Antibody Fv design against an actinomycete phosphopantetheine-binding protein

Target, the phosphopantetheine-binding protein from Actinomycetes: MATPVAIDDWLTTKIAGYLSMPPDHVDRDRSLADYGLGSVHAMTLCGEIEDAFGVEVESTLAWDYPTVNALSEYLGALAASEV

Starting Fv, with its heavy (HC) and light (LC) chains each numbered sequentially: VH: EVQLQESGPSLVKPSQTLSLTCSVTGDSSSIDYLSWIRKFPGNKLEYMGYILEYDLTNYHPSLKSRISITRDTSKNQHYLQLSSVTTEDTATYYCANFYADYWGEGTLVTVSA VL: DIVLTQSPATLSVTPGDSVSLSCRASQSVSSYLHWYQQKSHESPRLLIKYAKKLESGIPSRFSGSGSGTDFTLSINSVETEDFGMYFCQQAGSSPPTFGGGTKLEIK

The two are predicted to dock like this:
Amino acid sequence: MATPVAIDDWLTTKIAGYLSMPPDHVDRDRSLADYGLGSVHAMTLCGEIEDAFGVEVESTLAWDYPTVNALSEYLGALAASEV
Amino acid sequence: EVQLQESGPSLVKPSQTLSLTCSVTGDSSSIDYLSWIRKFPGNKLEYMGYILEYDLTNYHPSLKSRISITRDTSKNQHYLQLSSVTTEDTATYYCANFYADYWGEGTLVTVSA
Amino acid sequence: DIVLTQSPATLSVTPGDSVSLSCRASQSVSSYLHWYQQKSHESPRLLIKYAKKLESGIPSRFSGSGSGTDFTLSINSVETEDFGMYFCQQAGSSPPTFGGGTKLEIK
């Protein structure tokens, strides 16, 4: 199973793809809303996360955890959490 | 369902470059990222590194100077290159998906003069 | 690197026995610890993720417990197909590392 670093890297590649930019151009502490991430991409991200981690997440995920780093920290804790 | 298969030479001479291919079949959308793990004689496992979309890589620190993990998405193949090998690189090499819940069958590579 | 120490190195049992395999980490890995089974001539198979979450398709006689540095894989009523090697793996810190394994063998 992926490490916290690997989760952060994975999220960065998803965001880079949605925004059509190289992964090394993604500021992992910048707000996804400031990048202009739209509701379609936010819903797509939720679906990819649910598929990849076998969890259910709220559709508000990208607003609740609005940076790559915040989101990766949350997903690491969620994947490791007790039932 | 995804299937992973390692291939490459089973014998490599010291100081040469070990080169392996991981071929991926089945649901290709789940295989855009892949890791390499090796098992030494004596049952010691070592996580070597991974490659993600856009060729983002992360390598074991002890291997950083000798390792290259690459991919060709048009062929559904991933590649491992390990340069300057010694007999201590003799191991069974596995490719695995990002979560390591699907592993290839493994391929034994012997480094011997 | 985080060192995982598995004990015992070998565990000899009769089918039907219940057993516990230990994995100790040199520093906390929180709950980022996974258990694998590897039988002769087979690839590793994930059993338990995140210390205690049973992987889909794995029999319920397998269970995991622990957090931080001390982890246990338990097998309730060992069956003949359970003999083989068991490895723990930590994913709490880079690089991921594996324990040396416990061999479960028939007495």

All structures and binding outcomes here were predicted by computation, and none was measured.

Trial 1. The starting design received HC Y50V/L52N/Y99F and LC P96K. HC Y50 had touched target A6 and hydrogen-bonded to D9, HC L52 had covered D9, W10 and T13, HC Y99 had gripped M1 and A52, and LC P96 had rested on T3. Predicted affinity decreased sharply. No reliable complex emerged, and with so many contacts disturbed together, no single replacement could be blamed.

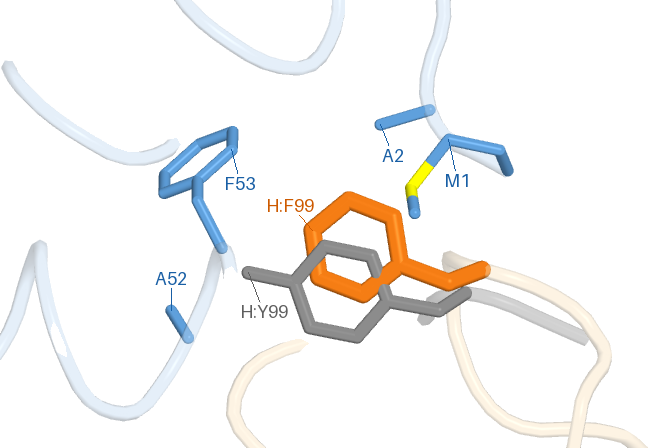
HC Y99F near target M1, A2, A52 and F53, overlaid on the earlier pose, with the old side chain gray, the new one orange and target residues blue. Throughout, dashed lines are the polar contacts of just the one model drawn; the text follows the consensus of the predictions, so the two can differ.

Trial 2. HC L52A/Y54L/Y99H was combined with LC G92L. Besides the HC L52 and Y99 contacts, this involved HC Y54, which lay against target T13, G17 and P23, and LC G92, which grazed P4. The variant came out far behind the starting design in the prediction. Its placement was uncertain, perhaps because the smaller HC side chains offered too little surface.

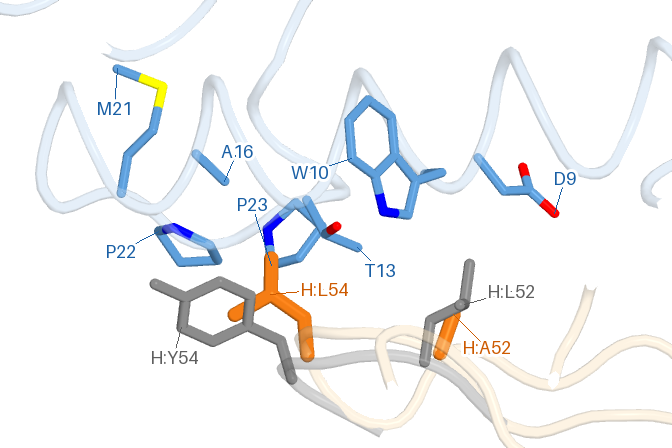
HC Y54L/L52A, overlaid on the earlier pose, near target D9, W10, T13 and P23.

Trial 3. The replacements were HC Y33L/Y50I/F98L and LC S94L. The three HC aromatics had together covered target A2, A6, D9 and W10, while LC S94 had only brushed V5. The result was far inferior by the score, with no dependable binding geometry. Aliphatic side chains kept the hydrophobic character, but may have lacked the rings' reach, and isoleucine could not hydrogen-bond to D9.

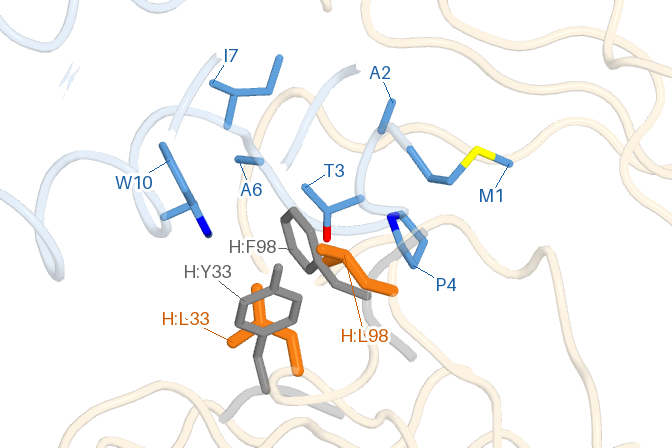
HC F98L/Y33L beside target A2, A6, I7 and W10.

Trial 4. HC N58T changed a residue in faint contact with target V5 and D9. The modelled interface deteriorated. Threonine formed a hydrogen bond to D9, but HC F98 lost target A2, LC Y50 lost M1 and LC P96 lost T3. The local gain apparently did not repay a looser hold on the target's N-terminus.

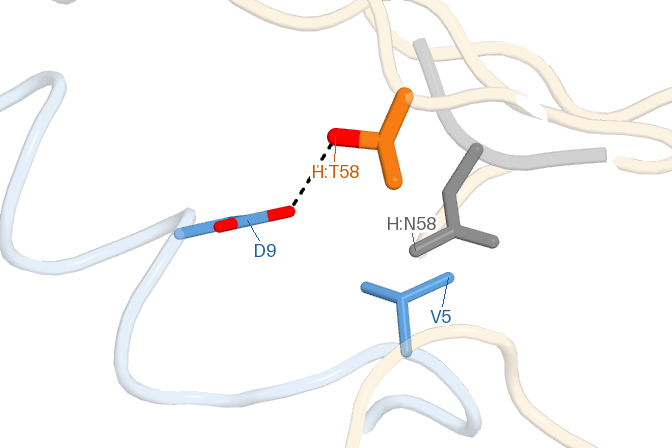
HC N58T beside target V5 and D9.

Trial 5. HC Y99F was tried alone. The tyrosine had packed against target M1 and A52 and hydrogen-bonded to the backbone of both. Predicted affinity increased, making this the best design so far. Phenylalanine gave up those bonds and settled against A52 and F53, a nonpolar patch that probably suited a ring without a hydroxyl. Elsewhere, HC D32 gained a salt bridge to target K14, and LC Q89 bonded to the M1 backbone.

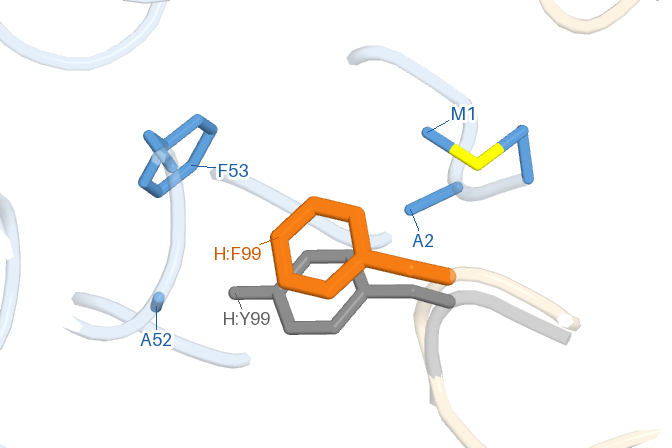
HC Y99F among target M1, A2, A52 and F53.

Trial 6. HC F98L replaced a ring that spanned target A2, A6 and W10. The variant fell behind the best design so far in the prediction. Leucine kept only W10, and the salt bridge from HC D32 to target K14 disappeared. The shorter, branched side chain seemed unable to reach across this site.

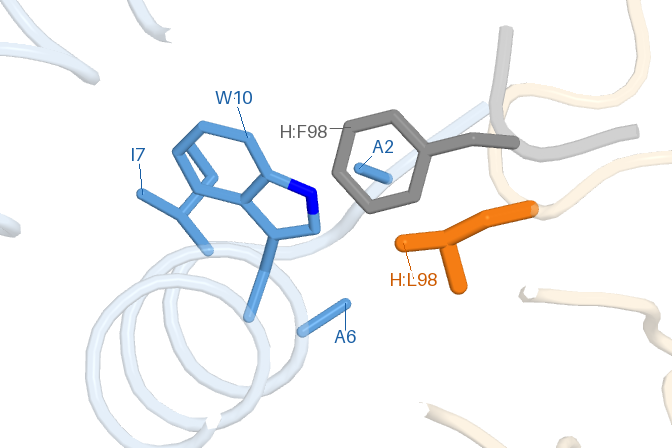
HC F98L among target A2, A6, I7 and W10.

Trial 7. HC L52W/F98Y was paired with LC Y50Q/A91Q. Both HC residues had bordered target W10, LC Y50 had packed against M1, A79 and A80, and LC A91 had touched T3. Predicted affinity dropped steeply, and the complex could not be modelled with confidence. Crowding near W10 and polar groups at nonpolar contacts were both plausible causes.

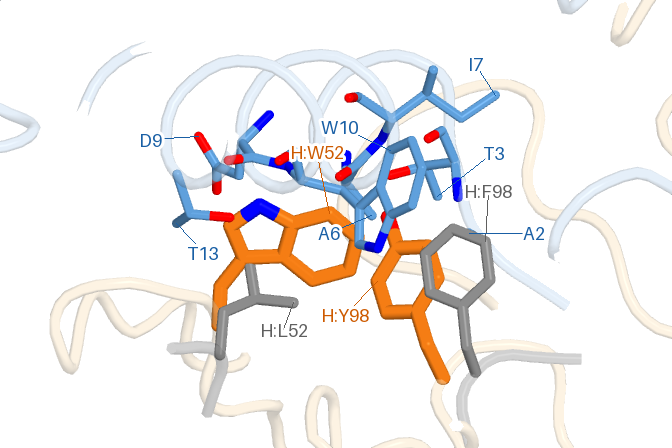
HC L52W/F98Y, overlaid on the earlier pose, near target A6, D9, W10 and T13.

Trial 8. HC Y54F/F98Y came with LC Y32S/P96F. HC Y54 had lain on target T13, G17 and P23, HC F98 on A2, A6 and W10, LC Y32 on P4 and G76, and LC P96 on T3. By the score, the combination was greatly inferior. No trustworthy pose remained to explain why. It shared HC F98Y with trial 7, which made that hydroxyl a suspect without isolating it.

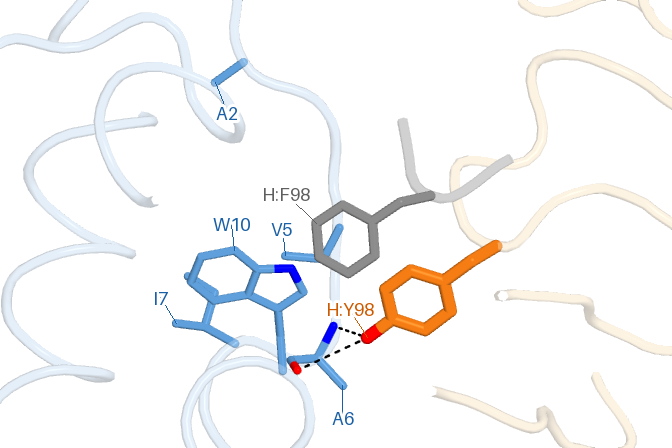
HC F98Y among target A2, V5, A6, I7 and W10.

Trial 9. HC F99L exchanged the ring resting on target A52 and F53 for an aliphatic group. Predicted affinity was essentially unchanged, and phenylalanine was retained. Leucine made only glancing contact with M1, A2 and A52. The tie suggested that nonpolar character mattered more here than an aromatic ring.

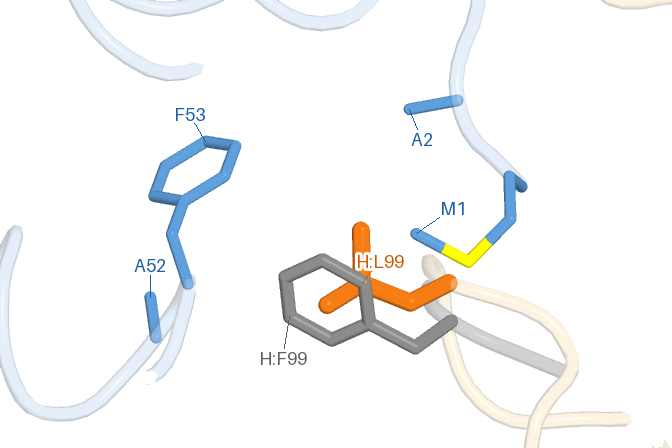
HC F99L among target M1, A2, A52 and F53.

Trial 10. LC Y32H/A91Y/G92W/P96T altered residues that had touched target T3, P4 and G76. The modelled interface deteriorated badly. LC H32 now met A80, LC Y91 covered A2 and T3, LC W92 still only skimmed P4, and LC T96 met M1. HC Y33 gained a hydrogen bond to target K14, but the HC D32 salt bridge and the LC Q89 bond to M1 were lost. The added bulk may have disturbed the seating of the N-terminus.

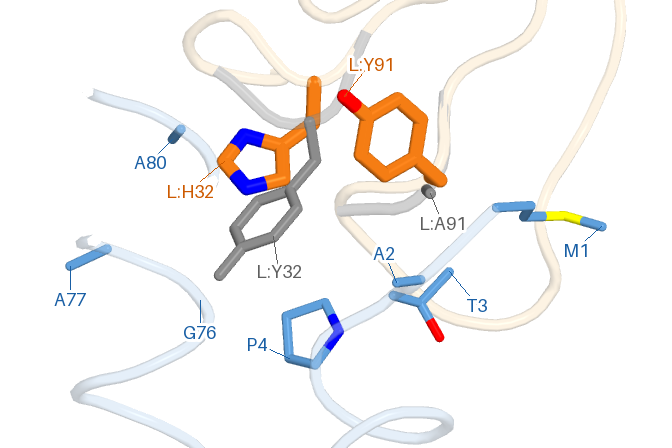
LC A91Y/Y32H near target A2, T3, P4, G76 and A80.

Trial 11. HC F98M again changed the ring over target A2, A6 and W10. This variant came out ahead in the prediction and was carried forward. Methionine packed against A2, I7 and W10 and made a backbone hydrogen bond with A2, while HC Y33 picked up A6. Its long, flexible, unbranched side chain probably fitted toward I7 in a way that neither phenylalanine nor leucine could.

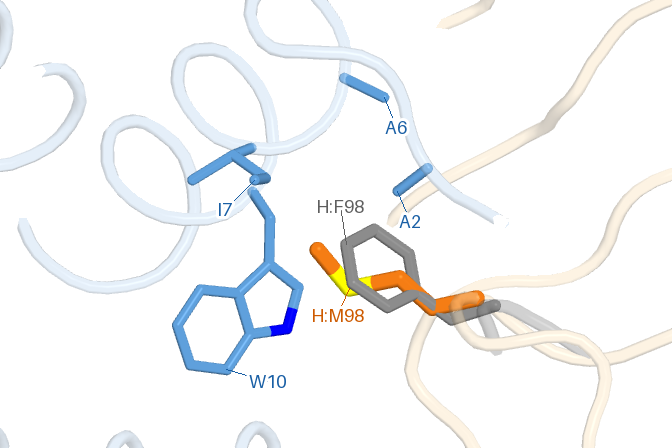
HC F98M among target A2, A6, I7 and W10.

Trial 12. LC A91S added a hydroxyl to a residue now touching target M1 and T3. The prediction placed it about level with the best design so far, so alanine stayed. Serine kept the same contacts, suggesting that either small side chain fitted.

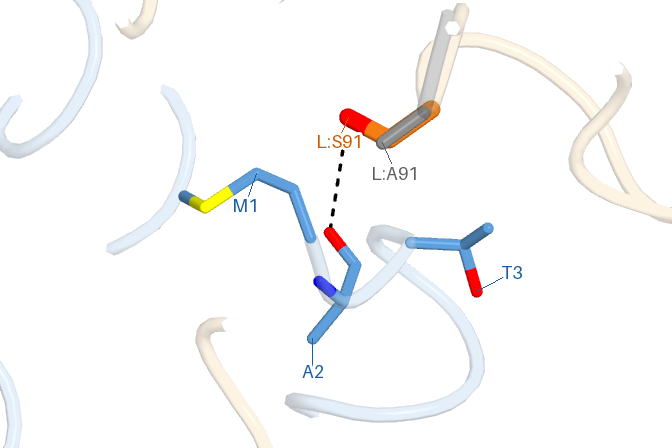
LC A91S beside target M1, A2 and T3.

Trial 13. HC Y54F/A100I was joined by LC A91S/G92L. HC Y54 had covered target T13, G17 and P23, and LC A91 had touched M1 and T3. HC A100 and LC G92 had merely brushed M1 and P4, respectively. The modelled interface improved, and all four replacements were kept. HC F54 added A16 and HC I100 packed on M1, while the LC pair's contacts were unchanged. HC F99 gained a backbone bond to M1, although HC M98 lost its bond to A2 and LC Y32 left G76. Fuller nonpolar packing was a likely reason, but the credit could not be divided.

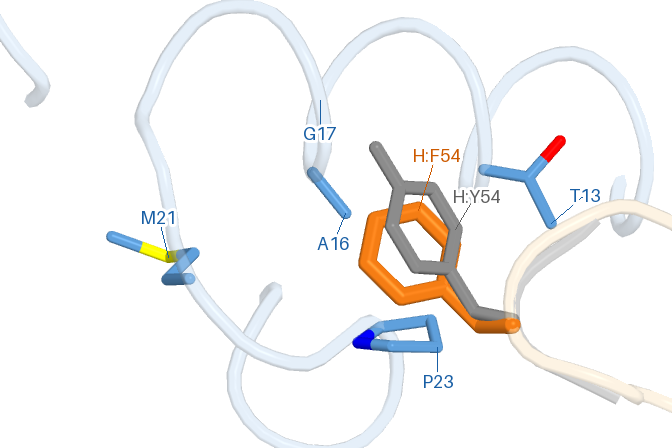
HC Y54F against target T13, A16, G17, M21 and P23.

Trial 14. HC L52I moved the branch point of a side chain lying across target D9, W10 and T13. Predicted affinity decreased. Isoleucine lost W10, HC E53 took over from HC L56 at T13, and LC K53 lost its bond to the target S81 backbone. Branching nearer the backbone may have fitted poorly against the helix and shifted neighbouring contacts.

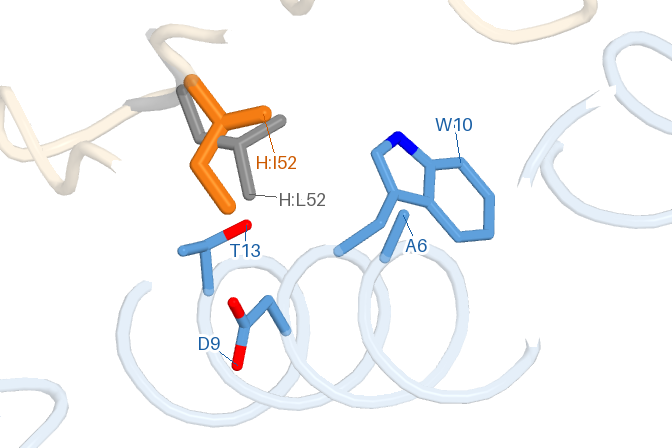
HC L52I beside target A6, D9, W10 and T13.

Trial 15. HC Y33I/L52A/L56R was combined with LC A51I. HC Y33 had by now only slight contact with target W10, HC L52 covered D9, W10 and T13, and HC L56 touched D9, T13 and P23. LC A51 had no lasting contact. The variant was superior by the score and became the best design so far. HC R56 formed salt bridges with D9 and D24 while keeping P23, and HC I33 packed on A6 and W10. HC A52 and LC I51 stood clear of the target. HC D32 also packed on W10 and K14, and LC L46 on M1, though LC K53 lost a bond to A79. Pairing arginine with the acidic residues plausibly helped, but was never tested alone.

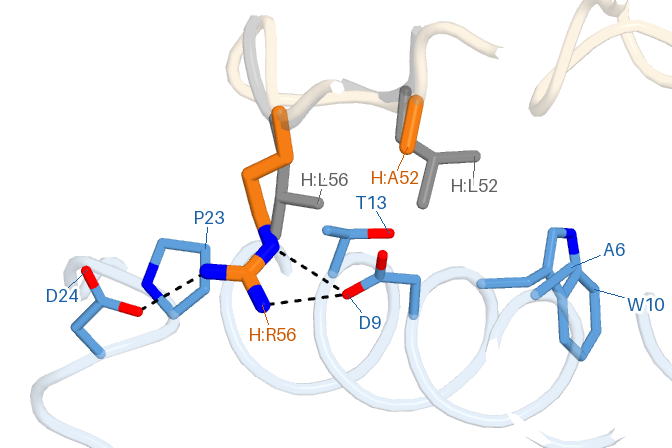
HC L56R/L52A near target D9, W10, T13, P23 and D24.

Trial 16. LC H34K replaced a histidine packed against target M1. Predicted affinity decreased greatly, and no credible pose was found. A long, positively charged side chain was probably hard to bury beside the methionine, in a pocket that already included LC K49.

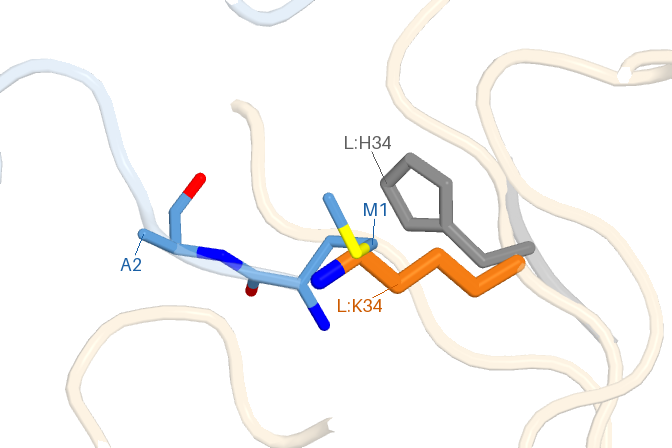
LC H34K, overlaid on the earlier pose, near target M1 and A2.

Trial 17. The replacements were HC Y50W/R56W and LC K49R/Y50M. HC Y50 had held target A6 and D9, and HC R56 had bridged D9 and D24. Both LC residues had touched M1, with LC Y50 also holding A79 and A80. The variant came out far behind in the prediction and adopted a different pose. HC W50 still bonded to D9 and HC W56 covered T13, A16, G17 and P23, while LC R49 and M50 moved to A2 and T3. The new packing apparently could not replace the salt bridges and the hold on M1.

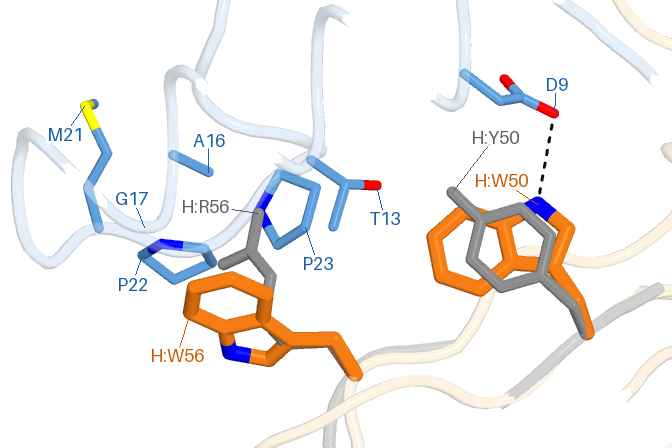
HC R56W/Y50W near target D9, T13, A16, G17 and P23, with the old binder overlaid on the new pose.

Trial 18. LC H34V put a small nonpolar residue in place of the histidine against target M1. The modelled interface deteriorated, though less than with lysine. Valine still touched M1, but HC F99 and I100 lost it, and HC D32 no longer packed on K14. New contacts, from HC M98 to A2 and I7 and from LC Y32 to M1, did not compensate. Histidine's size and largely neutral ring probably positioned M1 better than either alternative.

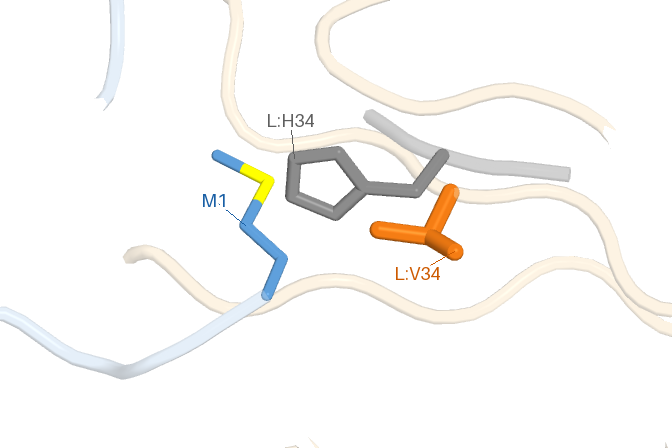
LC H34V beside target M1.

The best design overall came from trial 15 and was far superior to the start by the score, with a confidently predicted interface. It carried HC Y33I/L52A/Y54F/L56R/F98M/Y99F/A100I and LC A51I/A91S/G92L.

Final sequence: VH: EVQLQESGPSLVKPSQTLSLTCSVTGDSSSIDILSWIRKFPGNKLEYMGYIAEFDRTNYHPSLKSRISITRDTSKNQHYLQLSSVTTEDTATYYCANMFIDYWGEGTLVTVSA VL: DIVLTQSPATLSVTPGDSVSLSCRASQSVSSYLHWYQQKSHESPRLLIKYIKKLESGIPSRFSGSGSGTDFTLSINSVETEDFGMYFCQQSLSSPPTFGGGTKLEIK

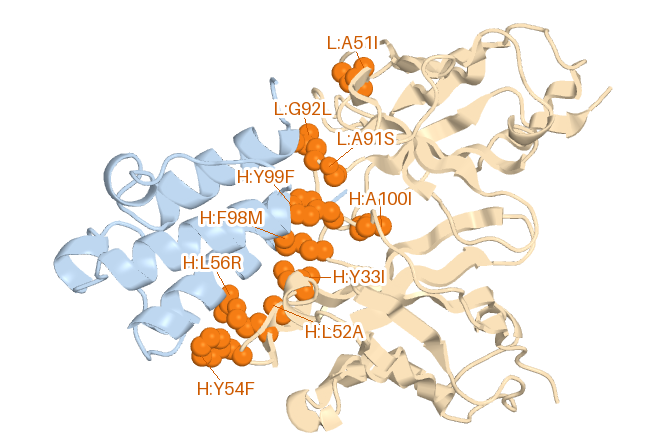
The whole final complex, with the target pale blue, the binder pale orange and side chains that differ from the start as orange spheres.

The predictions favored a snug pocket for target M1, lined by LC H34, L46, K49 and Y50 and HC F99 and I100, with LC Y36 and Q89 bonding to its backbone. A small residue suited LC 91. Nonpolar phenylalanine or leucine suited HC 99, near target A52, and methionine did best at HC 98, against W10. Along the same helix, the favored design placed HC I33 on A6 and W10, and HC F54 on T13, A16 and G17. It met target D9 with the hydroxyl of HC Y50, D9 and D24 with HC R56, and K14 with the acidic HC D32 and E53. Several of these residues arrived in groups, so their individual worth remained uncertain.

The predictions argued against lysine or valine at LC 34, leucine at HC 98, isoleucine at HC 52 and threonine at HC 58. They also disfavored combinations that crowded the target's N-terminus, stripped several aromatic contacts at once or gave up the salt bridges to D9 and D24.